Side-chain recognition between a minibinder and a bacterial GrpB family protein

A binder for this site on a bacterial GrpB family protein has to satisfy several kinds of chemistry at once. Loops expose backbone groups and charges of both signs, strands present aromatic and aliphatic side chains, and helices add further polar groups. Covering nonpolar surface is generally favorable, but every polar group taken out of water needs a new partner.

Target sequence: MLQENKDSFATCEVQIFPYDPQWKVEFEKIKGMITRYAGEYFSAIEHVGSTSVEGLGAKPIIDLDAVLRCPNDLPKVIEALSQHGYVHQGDLGLPGREAFFRPRDYNDEEKGVMRYHLYVCLPDAKPYREHLAFRDYLRCHPNAREEYQQLKVQLAQQYRFDVDAYCEHKTEFVRSILRRCGY

Starting minibinder, 92 residues: MEKKTLTGSFKVGDKEASIEIHKEDGRIVKIYVRFDGRLYEINPEKLMEPQDLLEAIAKLIFEKSPLTPSEKRLFKILLIEEINKLFKRHQY

The binder's strands meet the target's N-terminal loop around D7 to T11, its two helices face the region of target V87, F101 and P103, and its tail reaches toward target H131 and D164. Each round mutates the template, meaning the best design so far, and is judged against it. All structures and outcomes here are computed predictions, and none has been tested in the laboratory.

Round 1. I80V shortens a residue in the binder's second helix that rests against target V87. The mutation is predicted to stabilize the complex and enters the template. Valine keeps that contact and also meets target Q89 and F101, while binder K23 and Q51 gain hydrogen bonds. Removing one carbon probably lets the helix settle more closely onto the target's strands.

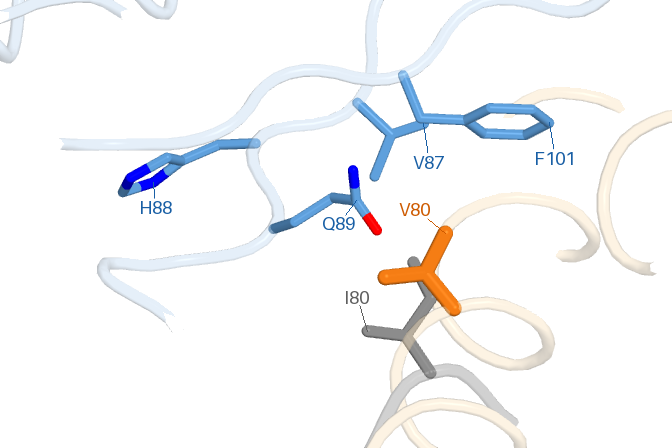
Binder mutation I80V, with the old side chain gray, the new one orange, and target V87, H88, Q89 and F101 blue. Each close-up shows one of several predicted models, with close polar atoms joined by dashes; a bond that most other predictions lack is treated as absent in the text.

Round 2. Q51Y and F87N are made together. Binder Q51, in the first helix, touches target F101 and hydrogen-bonds to the backbone of target Y116; binder F87, in the tail, lies against target D7, S8 and F9. The pair is predicted to destabilize the complex severely, and no reliable binding geometry emerges. Tyrosine may crowd its site, or asparagine may fail to replace the aromatic packing, but the effects cannot be separated.

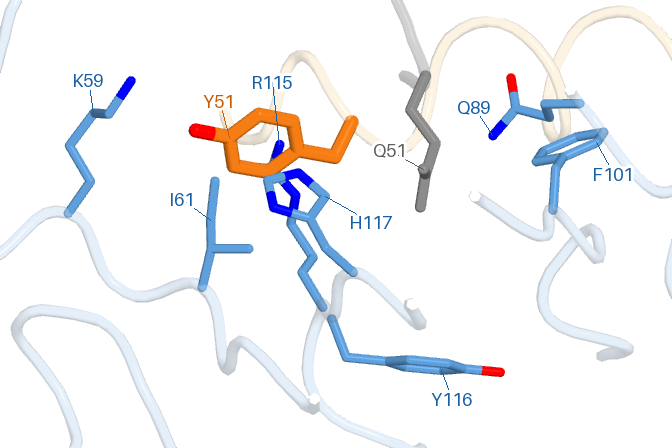
Q51Y, overlaid on the template's pose, near target F101, R115, Y116 and H117.

Round 3. M48E and E49D alter the loop before the binder's first helix. M48 contacts target C12, while E49 forms a salt bridge with target R115 and a hydrogen bond with target H117. A large destabilization is predicted, leaving the binder's placement uncertain. Plausibly, a charge is a poor substitute for methionine, or aspartate is too short to reach the glutamate's partners.

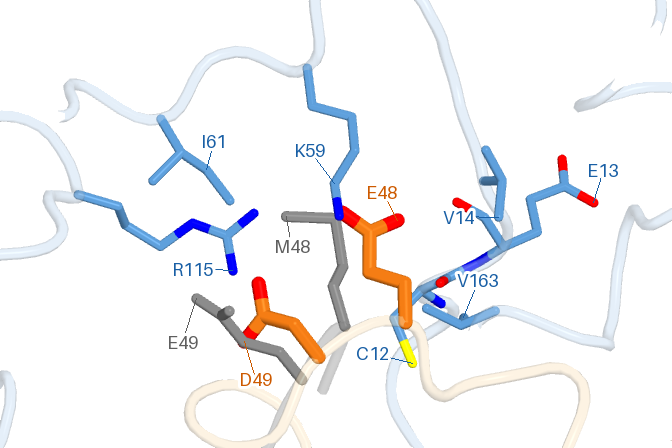
M48E and E49D with target residues including C12, E13, V14 and R115.

Round 4. V80M replaces the binder valine that sits on target V87, Q89 and F101. It is predicted to destabilize the complex, so valine stays. Methionine only grazes target Q89, and binder Q51, E55 and K76 lose polar contacts. Together with round 1, this suggests that the site suits a compact side chain better than a larger one.

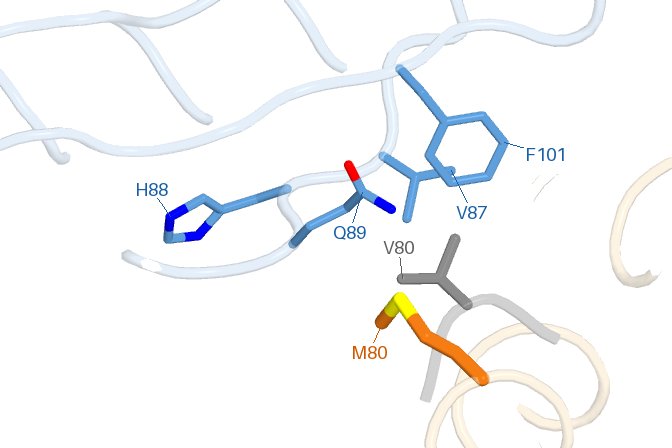
V80M beside target V87, H88, Q89 and F101.

Round 5. R89E reverses a charge in the binder's tail, where arginine hydrogen-bonds to target Q89 and leans on target L92. The prediction is a less stable complex. Glutamate retains the L92 contact, pairs with target R97 and bonds through its backbone to target Q3, but the bond to target Q89 disappears, as do contacts made by binder Q51, E55 and K76. The new salt bridge may not repay the cost of desolvating a carboxylate.

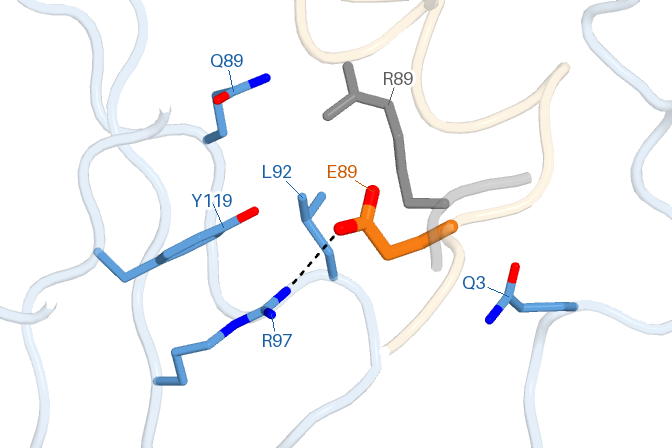
R89E among target Q3, Q89, L92, R97 and Y119.

Round 6. R89P and H90Y change the same arginine and its neighbor, a histidine that hydrogen-bonds to target D164 and touches target C167. Together they are predicted to destabilize the complex. Proline still meets target L92, but tyrosine leaves the histidine's partners for target H117, and binder Q91 loses target L94 and E130. A stiffer backbone, a larger ring or both probably redirect the tail.

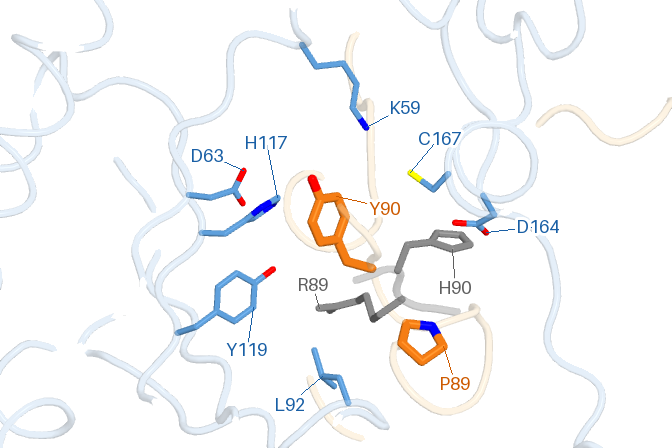
R89P and H90Y with target residues including L92, H117, D164 and C167.

Round 7. E55D is combined with R89Y. In the binder's first helix, E55 contacts target F101 and P103 and engages both the backbone and the charge of target R104; binder R89 meets target Q89 and L92. This pair is predicted to stabilize the complex, and both mutations join the template. Aspartate keeps the R104 interactions, while tyrosine rests on L92 and makes a backbone hydrogen bond to target Q3. Binder D52 gains a salt bridge to R104, and binder N84 a bond to the backbone of target Q89. The fit of neighboring residues may account for the gain, though neither mutation can be credited alone.

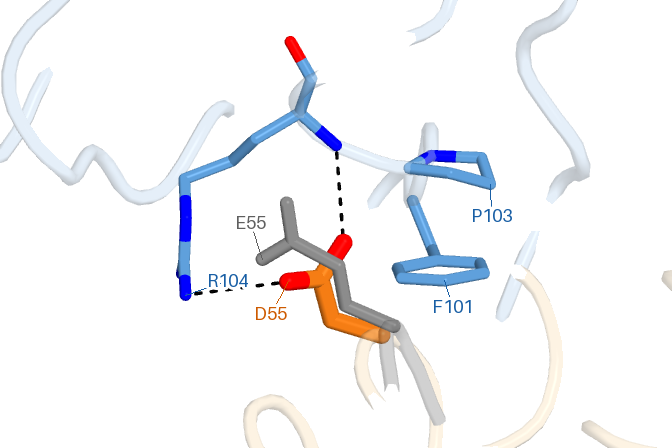
E55D beside target F101, P103 and R104.

Round 8. R27K exchanges one base for another in the binder's third strand, where arginine lies against target F161 and hydrogen-bonds to the backbone of target T11. The exchange is predicted to destabilize the complex. Lysine touches both residues without making the bond, and binder Q51 loses target F101. The flat guanidinium group probably suits this aromatic and backbone surface better than an amine does.

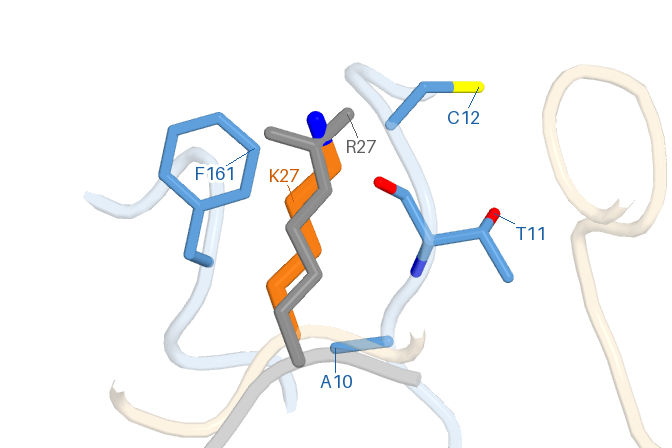
R27K with target A10, T11, C12 and F161.

Round 9. K4Y and F62Y introduce two tyrosines. K4, in the binder's first strand, forms a salt bridge with target D7, and F62, in its first helix, just brushes target P103. The complex is predicted to lose stability. Y4 packs against D7 and hydrogen-bonds to it, Y62 makes no lasting target contact, and binder R27 and Y92 each lose an interaction. Loss of the charge pair is one possible cause, but position 62 may also contribute.

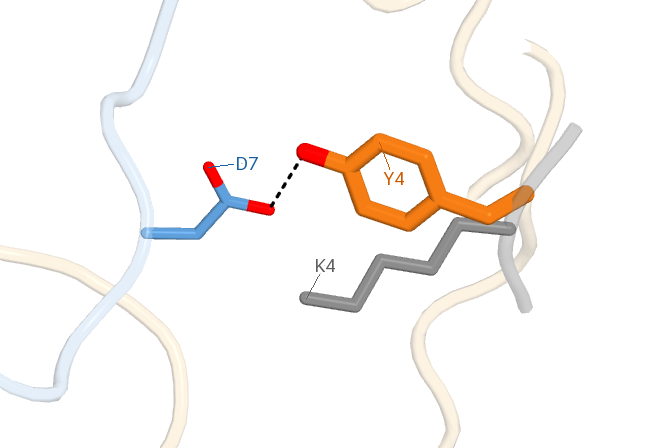
K4Y next to target D7.

Round 10. P50E replaces the proline at the start of the binder's first helix, which sits against target F9. The mutation is predicted to destabilize the complex greatly, and no dependable arrangement of the two proteins is found. As this is a single change, position 50 is responsible. A likely reason is that a flexible, charged side chain cannot cover the phenyl ring as proline does.

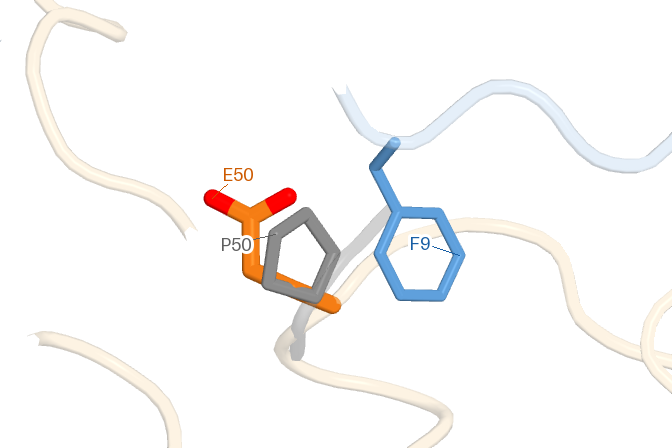
P50E, superimposed on the template's pose, beside target F9.

Round 11. K76L removes a charge from the binder's second helix, where lysine contacts target V87 and P103 and hydrogen-bonds to the backbone of target G85. Leucine is predicted to stabilize the complex and is carried forward. It keeps both nonpolar contacts, and binder D55 now reaches target F101. The G85 bond is lost, along with binder R27's bond to target T11 and both salt bridges to target R104. Covering the nonpolar patch without desolvating an amine apparently outweighs these losses.

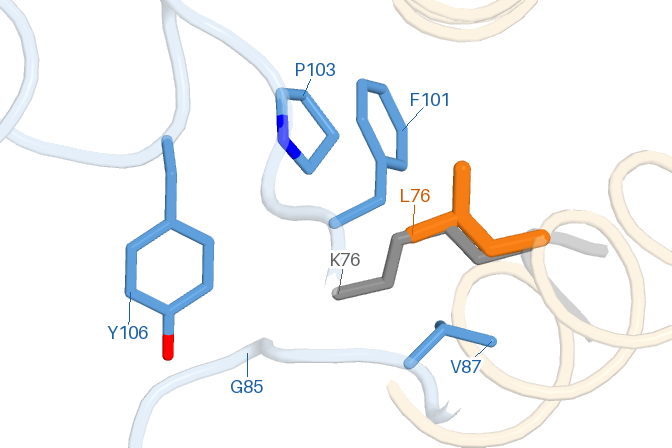
K76L among target G85, V87, F101, P103 and Y106.

Round 12. Q51M puts a nonpolar chain in place of the binder glutamine that touches target F101. Predicted stability is essentially unchanged, and the template keeps glutamine. Methionine holds F101 and adds target H117, which suggests that a flexible chain of about this size serves with or without an amide.

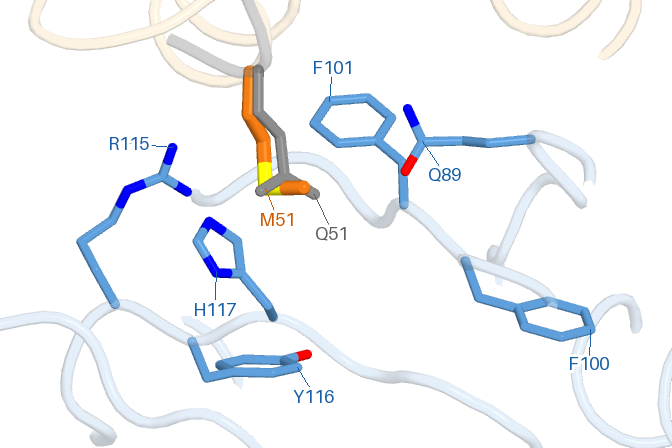
Q51M near target Q89, F101, Y116 and H117.

Round 13. H90M changes the tail histidine that contacts target D164 and C167 and hydrogen-bonds to the former. The predicted effect is neutral, so histidine remains. Methionine keeps only C167, while small gains and losses occur elsewhere. The bond to D164 thus seems dispensable, or at least easily offset.

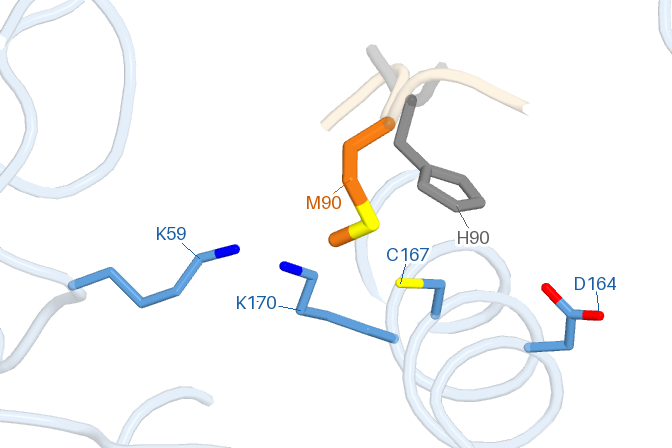
H90M with target K59, D164, C167 and K170.

Round 14. L86W enlarges the residue ending the binder's second helix, whose backbone hydrogen-bonds to that of target D7. It is predicted neither to stabilize nor to destabilize the complex and is not retained. The bond persists; binder G26 and Q91 gain hydrogen bonds, and binder K23 and K88 each lose a contact with D7. The indole finds no target partner, which probably explains the indifference.

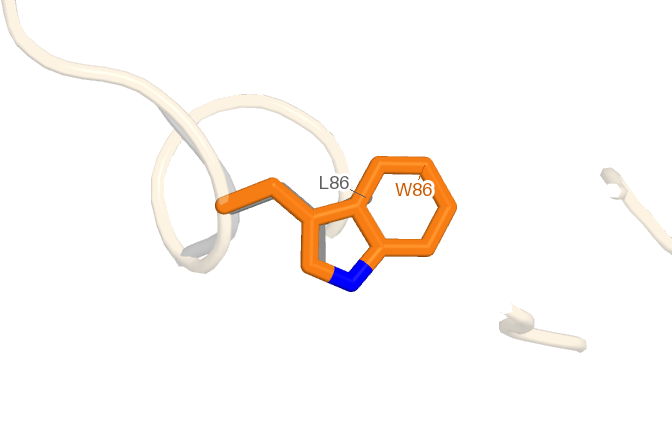
L86W, with no target residue near enough to be drawn.

Round 15. K4H replaces the binder lysine that touches target D7 and pairs with its charge. The complex is predicted to be about as stable as before, and lysine stays. Histidine hydrogen-bonds to D7, and binder R27 regains its bond to target T11. The salt bridge therefore appears replaceable, so its loss alone is unlikely to explain round 9.

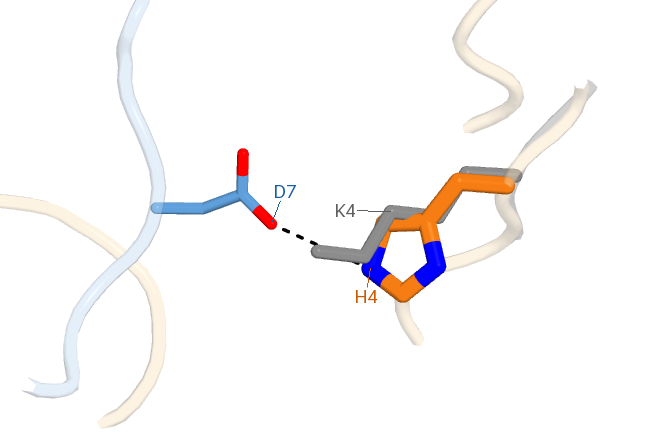
K4H next to target D7.

Round 16. L86I moves the branch point of the binder leucine whose main chain bonds to target D7. No appreciable change in stability is predicted, and the template stands. The contacts are the same, consistent with a position that acts through its backbone.

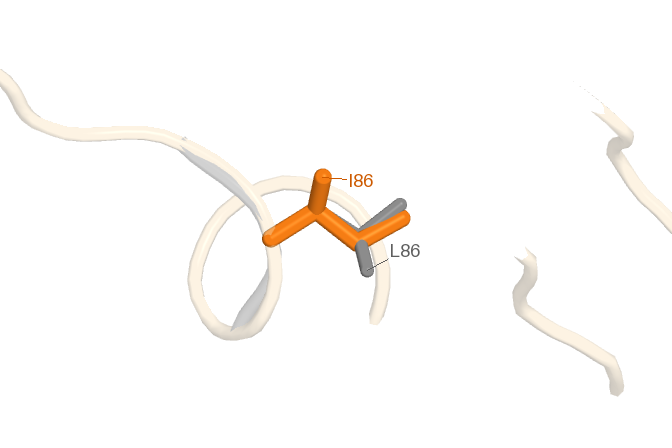
L86I, with no target residue within drawing distance.

Round 17. K85Q neutralizes a lysine in the binder's second helix that only skims target K6. Predicted stability stays level, and the mutation is not adopted. Glutamine makes the same marginal contact, so the two lysines probably repel each other too little to matter.

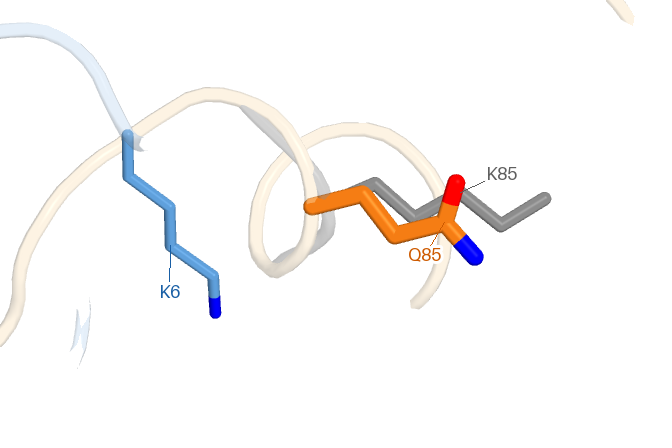
K85Q near target K6.

The best design is the template established in round 11, carrying E55D, K76L, I80V and R89Y. Its interface is modelled with confidence, and its complex is predicted to be far more stable than the starting one.

Final sequence: MEKKTLTGSFKVGDKEASIEIHKEDGRIVKIYVRFDGRLYEINPEKLMEPQDLLDAIAKLIFEKSPLTPSEKRLFLILLVEEINKLFKYHQY

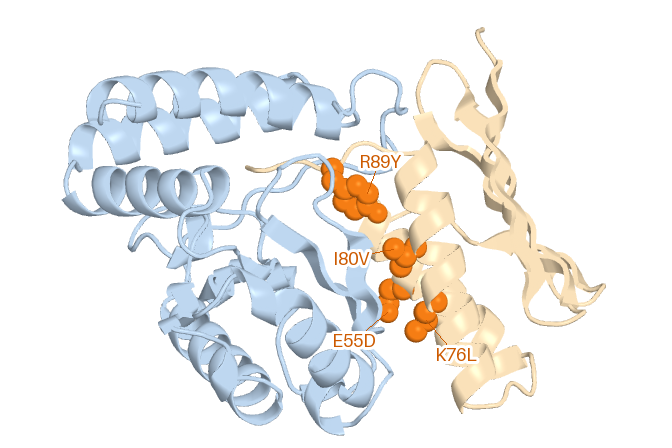
The final complex, with the target pale blue, the binder pale orange and the side chains that differ from the start as orange spheres.

The predictions favor a binder that covers two nonpolar regions closely. Around target F9 lie binder I28, L47, P50, L53 and F87, with the clearest evidence for proline at 50. Over target V87, F101 and P103, the preferred residues are a small branched valine at binder position 80 and an uncharged leucine at 76, while 51 accepts glutamine or methionine.

Around these regions, the favored binder keeps arginine at 27 against target F161, and M48 and E49 against target C12 and H117. Aspartate at 55, facing target R104, and tyrosine at 89, on target L92, are supported as a pair. There is more latitude at binder positions 85 and 86, and histidine at 4 or methionine at 90 is tolerated.

The predictions argue against glutamate at binder position 50 or 89, a longer chain at 80 and lysine at 27. They also disfavor the combinations Q51Y with F87N, M48E with E49D, R89P with H90Y, and K4Y with F62Y. On this surface, well-fitted packing appears to add more to predicted stability than extra salt bridges do.